Student: The target is a heme-degrading domain-containing protein from Eubacteriales: MYDEALLKELTELENTVRFDSFDFNDAYALGSALRAAGEKAPKPIAVRIVLDGMILYQSFLPGTDATNNNWMDKKQRTVQLTGTTSLRAAVERELYGAKAPWQHDEEHYAFCGGGFPLYVNGEFRGAAIISGLPHLKDHALLCETVKAYWESKKK
The starting design is this minibinder: MDKADLQKMSKDELIKYAEEHSEEFKELYDEEFSDGNAFYDPKTDEYIQPQKNSKGNLVLLVFKLDKNGKIVSVKKHTFKGGKLIS

Here is the predicted structure of the unmutated complex.
Amino acid sequence: MYDEALLKELTELENTVRFDSFDFNDAYALGSALRAAGEKAPKPIAVRIVLDGMILYQSFLPGTDATNNNWMDKKQRTVQLTGTTSLRAAVERELYGAKAPWQHDEEHYAFCGGGFPLYVNGEFRGAAIISGLPHLKDHALLCETVKAYWESKKK
Amino acid sequence: MDKADLQKMSKDELIKYAEEHSEEFKELYDEEFSDGNAFYDPKTDEYIQPQKNSKGNLVLLVFKLDKNGKIVSVKKHTFKGGKLIS
């Protein structure tokens, strides 16, 4: 159910899981962790890490295809436009309605889980994105893996 | 009807099924069909991607990909109350 409690949970997660530093090697490490998590999932996934407009990591497990690329493009656009998870964009649209033209544009923007904003040193820098599972499971796997990587860097 | 049976349908069959069963399709979107579960019609070379619009209505995006995987055509079918409205 998309409600205010979920919106609060997403907002808290997004404000908490932010990096002090994130370079090209981090993009490879996080992307590799997501691919490895996807190898254990019930369905294959595609993974993309974007930083400063550059795709620094992209991987397609066997069984994915061009539609996963299309989903990742749409999720990336949503995260880049909003600075939020793509699931939060869906929740806000449900709760508050579509207030801007892009919120009616399902051709180019995703309103589902699977995109996570990468903030580095307080600034929005990019996104971690997956595609292949039902969208709420994409969101959960993505958030769990990004959070675990973020925690590992704090030590 | 299960998701495996839906995966065998043509585009036109899916549109008819969605018109008759739009609430079931919306439930499947969250659980099964969103993201990575696009349908494909090999006779028309079209992909069919279920979505929800801003009003919570079922939408089917129908598109083709070129040889490089780029979208080259898009049609959007919107269902409200089990009725195709666009």
How does it sit?

Tutor: All structures and binding effects here are inferred by computation, not observed. The binder's Asp35 loop meets target Trp71, Lys75 and Ser131, with a neighbouring helix reaching target His135. A binder strand runs past target Trp71, Lys74, Glu106 and Arg93. Each round edits the parent, the best binder so far.

Student: What does Phe33→Gly do?

Tutor: It ranks worse and is dropped. This loop phenylalanine has no steady target contact, yet the variant cannot be placed reliably. The ring may support the binder's own shape.

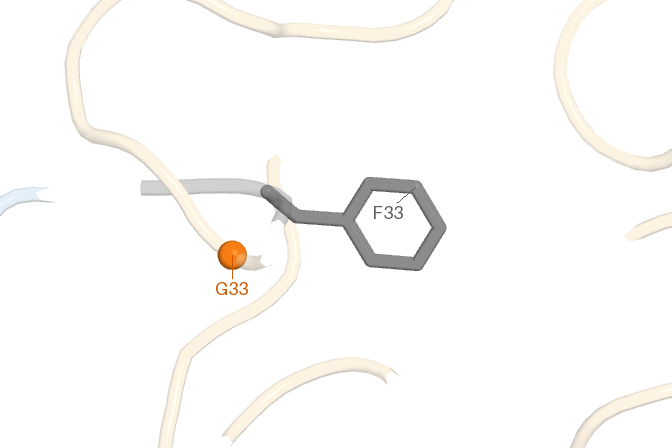
Phe33→Gly, with the old side chain gray and the new orange; target residues, blue in close-ups, are too distant to appear. Throughout, dashed lines are the polar contacts of just the one model drawn; the discussion ignores those that don't recur across predictions.

Student: And Asp30→Glu/Gln51→Asn?

Tutor: The pair is predicted to be helpful and enters the parent. Helix residue 30 still hydrogen-bonds to target His135. The shorter strand residue 51 stays against target Glu106, but loses its bond to that backbone and its contact with target Trp71. These contacts don't explain the gain, and neither edit can be credited alone.

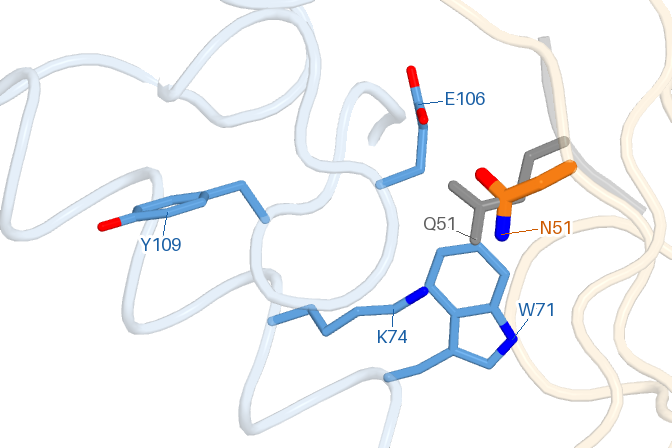
Gln51→Asn beside target Trp71, Lys74, Glu106 and Tyr109.

Student: What about Ser34→Gly?

Tutor: It ranks better and is kept. Serine lay against target His135 and hydrogen-bonded to its backbone, whereas glycine only grazes His135 and Trp71. Perhaps its flexibility lets the loop settle more comfortably.

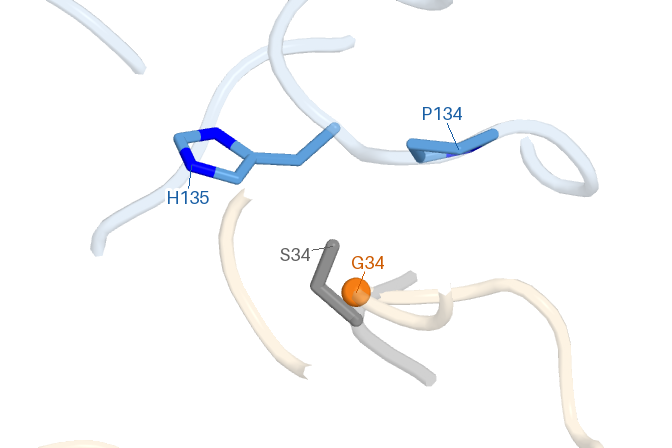
Ser34→Gly beside target Pro134 and His135.

Student: How does Glu32→Leu/Ser54→Tyr fare?

Tutor: Far worse in rank, so the parent stays. Helix residue Glu32 only skimmed target Lys43 and Pro134, while loop residue Ser54 touched target Arg93 and hydrogen-bonded to His104. No dependable placement remains. Tyrosine may be too bulky, but either edit could be responsible.

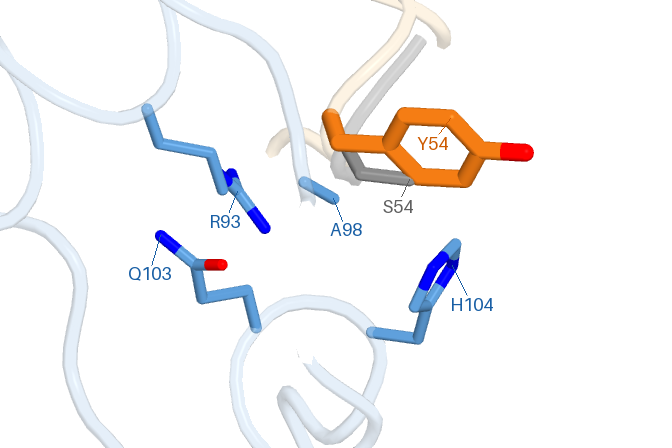
Ser54→Tyr near target Arg93, Ala98, Gln103 and His104.

Student: And Asn51→Thr/Lys76→Tyr?

Tutor: This is a much poorer predicted binder and is discarded. In the parent, Asn51 hydrogen-bonds to target Lys74 and touches Glu106, with which the binder's strand residue Lys76 forms a salt bridge. The variant's position is uncertain; losing that charge pair is one plausible cause.

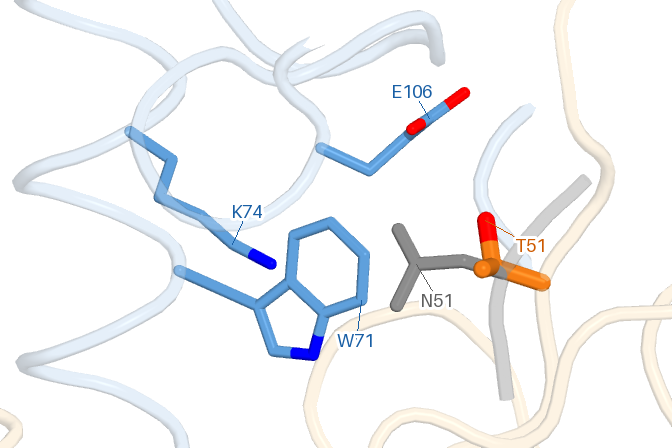
Asn51→Thr near target Trp71, Lys74 and Glu106.

Student: What happens with Ala38→Pro?

Tutor: It is expected to hurt greatly and is set aside. The alanine has no consistent target contact in this parent, yet proline leaves the docking unresolved. Its ring restricts the backbone and may distort the loop.

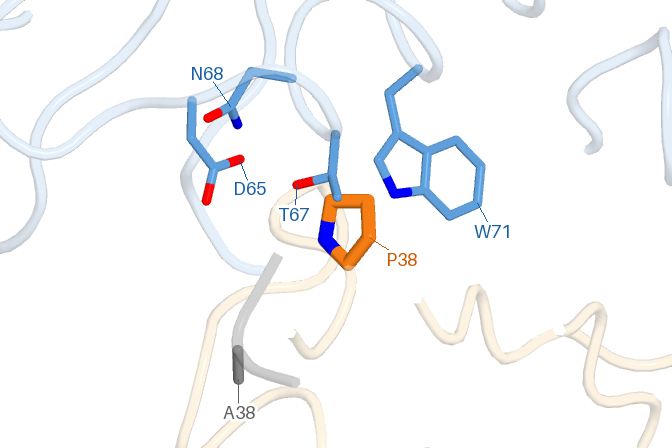
Ala38→Pro, overlaid on the parent's pose, near target Asp65, Thr67, Asn68 and Trp71.

Student: And Leu61→Ile?

Tutor: It ranks worse, so leucine stays. This strand position goes from brushing target Lys74, Glu106 and Glu107 to resting against both glutamates, and binder Leu65 gains contact with target Ala66. However, binder Asn51 loses its bond to Lys74. Added packing need not mean better fit.

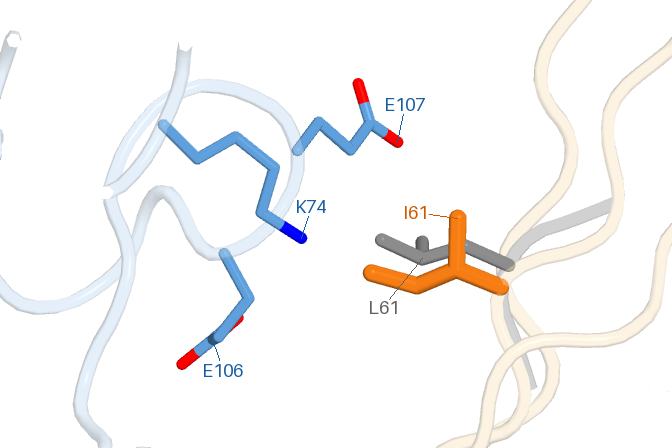
Leu61→Ile beside target Lys74, Glu106 and Glu107.

Student: What of Val74→Tyr?

Tutor: It is predicted to be harmful and isn't retained. Both side chains lie against target Glu107 from this loop, so the ring finds no new partner, and binder Asn51 again loses its bond to target Lys74.

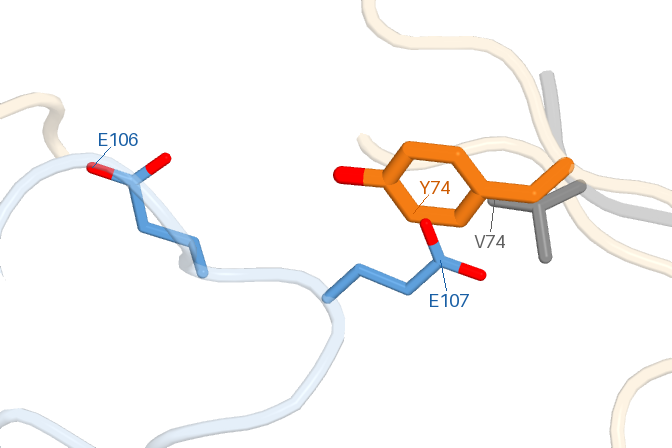
Val74→Tyr beside target Glu106 and Glu107.

Student: How about Gln49→Glu/Asn53→Ser/Ser54→Ala?

Tutor: This is a better predicted binder and becomes the parent. Strand residue 49 stays on target Trp71, trading hydrogen bonds to target Asn70 and Lys74 for a salt bridge with that lysine. Binder Ser53 preserves a backbone bond to target Arg93, and Ala54 still touches Arg93 but gives up the His104 bond.

Elsewhere, binder Ile71 meets target Asn70, and binder Lys76 bonds to target His104's backbone. Binder Asn51's bond to Lys74 disappears here too, so it seems dispensable. The salt bridge is an attractive explanation, though this round doesn't isolate it.

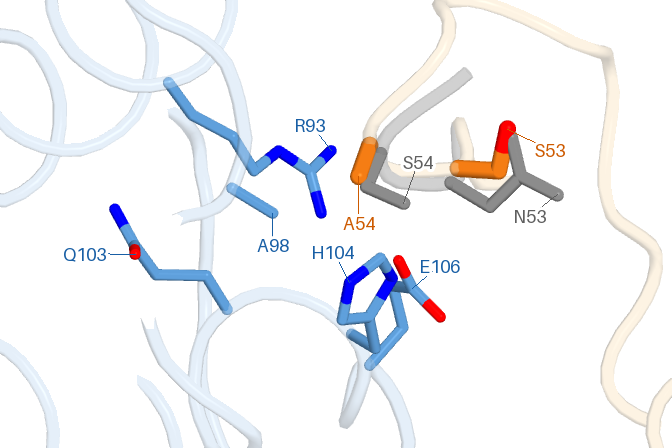
Asn53→Ser/Ser54→Ala near target Arg93, Ala98, Gln103, His104 and Glu106.

Student: And Asn51→His/Lys76→Leu?

Tutor: It ranks far worse and is dropped, with no trustworthy placement. Asn51 sat against target Glu106, while Lys76 paired with that glutamate and bonded to target His104's backbone. Leucine's side chain can do neither, although the histidine may share the blame.

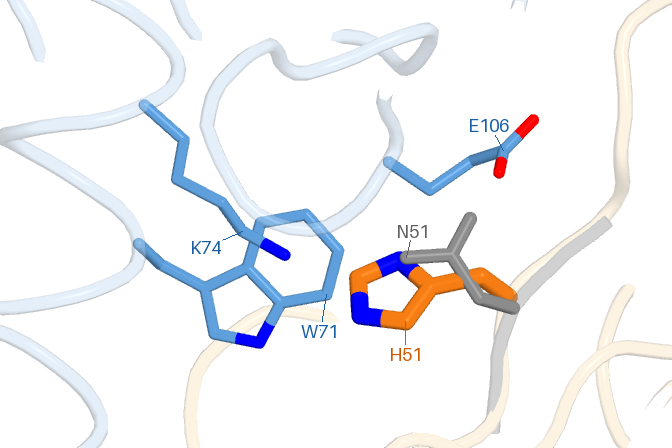
Asn51→His, overlaid on the parent's pose, near target Trp71, Lys74 and Glu106.

Student: What about Glu49→Ser/Leu65→Met/Val74→Tyr?

Tutor: The combination is expected to hurt badly, leaving the parent unchanged. Serine loses the salt bridge to target Lys74 and scarcely reaches Trp71. Strand residue Met65 sits closer against target Ala66, and tyrosine stays on target Glu107, but binder Asn51 leaves Glu106. The lost bridge is a suspect, though tyrosine was already unfavorable alone.

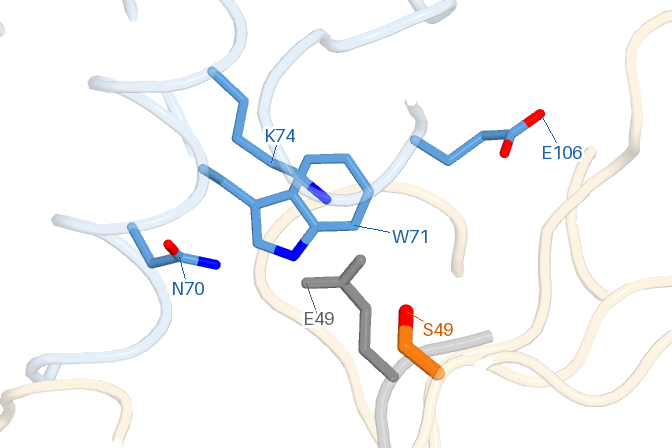
Glu49→Ser near target Asn70, Trp71, Lys74 and Glu106.

Student: And Asp35→Leu?

Tutor: It ranks worse, so aspartate remains. Aspartate forms a salt bridge with target Lys75 and hydrogen-bonds to Ser131 and the Gly132 backbone. Leucine instead lies against target Trp71, Cys112 and His135, with a backbone bond to Trp71. The polar network appears more valuable, despite the like charge of target Asp138 nearby.

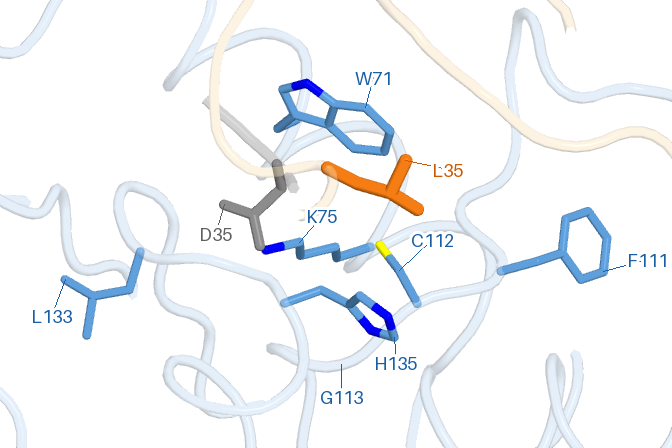
Asp35→Leu among target Trp71, Lys75, Cys112 and His135.

Student: What does Glu49→Gln do?

Tutor: This reversal is predicted to be very harmful, and glutamate stays. Glutamine still touches target Trp71 and hydrogen-bonds to Asn70 and Lys74, but the salt bridge goes, as does binder Ile71's contact with Asn70. With size nearly unchanged, this points to the negative charge.

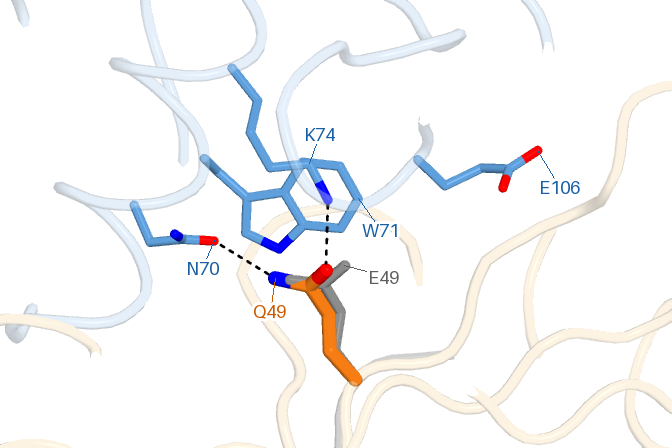
Glu49→Gln beside target Asn70, Trp71, Lys74 and Glu106.

Student: And Ile71→Lys/Val74→Ile?

Tutor: That gives a poorer predicted binder, which is discarded. Strand residue 71 still touches target Asn70, and residue 74 still touches target Glu107. The new lysine sits near target Lys74, so repulsion is plausible, though the edits aren't separated.

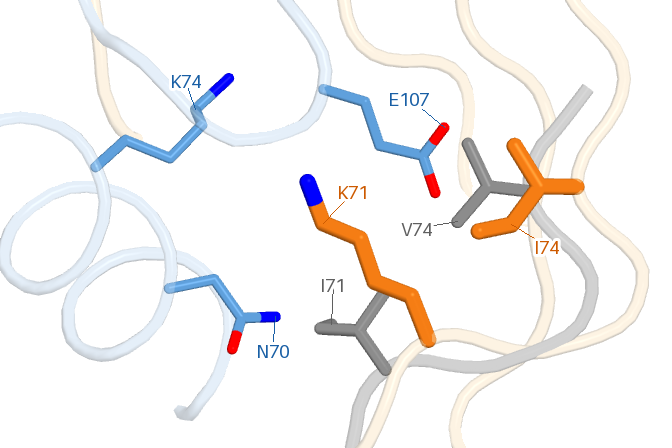
Ile71→Lys/Val74→Ile near target Asn70, Lys74 and Glu107.

Student: How does Ile71→Met fare?

Tutor: It is expected to help and joins the parent. Methionine keeps the contact with target Asn70, and binder Lys70 gains a salt bridge to target Asp73. A flexible, uncharged side chain may let this strand settle without repelling target Lys74.

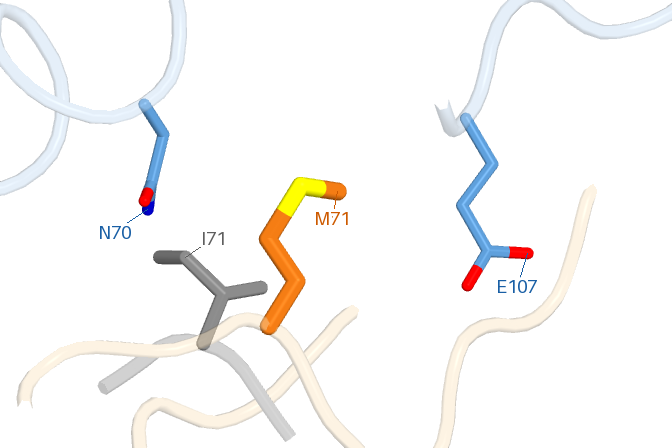
Ile71→Met near target Asn70 and Glu107.

Student: And Glu31→Lys/Glu32→Asp/Asn51→Leu?

Tutor: It ranks far worse and is left behind. Both helix positions only graze target Pro134 before and after, and leucine touches target Glu106 as asparagine did. Binder Asp35 loses its backbone bond to target Ser131, and binder Leu61 leaves Glu106. The fit may shift, but no single edit can be blamed.

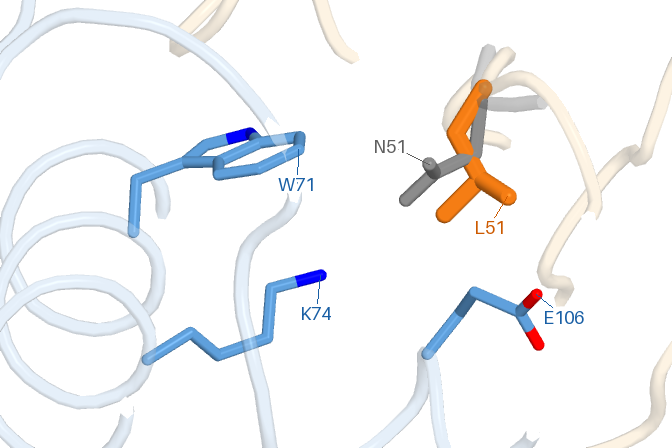
Asn51→Leu near target Trp71, Lys74 and Glu106.

Student: Which design comes out best?

Tutor: The one carrying Asp30→Glu/Ser34→Gly/Gln49→Glu/Gln51→Asn/Asn53→Ser/Ser54→Ala/Ile71→Met. It ranks far better than the start, with a confidently predicted interface.
Its sequence is: MDKADLQKMSKDELIKYAEEHSEEFKELYEEEFGDGNAFYDPKTDEYIEPNKSAKGNLVLLVFKLDKNGKMVSVKKHTFKGGKLIS

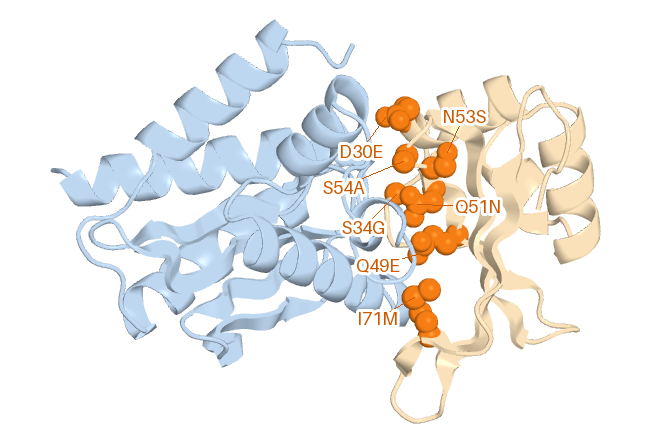
The final complex, with the target pale blue, the binder pale orange and changed side chains as orange spheres.

Student: So what does this target want?

Tutor: The predictions favor acidic binder residues facing the target's lysines: Asp35 at Lys75, and Glu49 at Lys74 and against Trp71. They also favor flexible glycine at binder position 34 and uncharged methionine at 71, against target Asn70.

The best design adds lysines at 70 and 76 opposite target Asp73 and Glu106, Glu30 at target His135, Asn51 against Glu106, and backbone bonds from 52 and 53 to target Arg93, beside a small Ala54. These preferences are less certain, since none is tested alone.

In the binder, the predictions argue against neutralizing 35 or 49, replacing Phe33 with glycine, or placing proline at 38, isoleucine at 61 or tyrosine at 74. More tentatively, avoid bulk at 54, positive charge at 71, and replacing Asn51 or Lys76.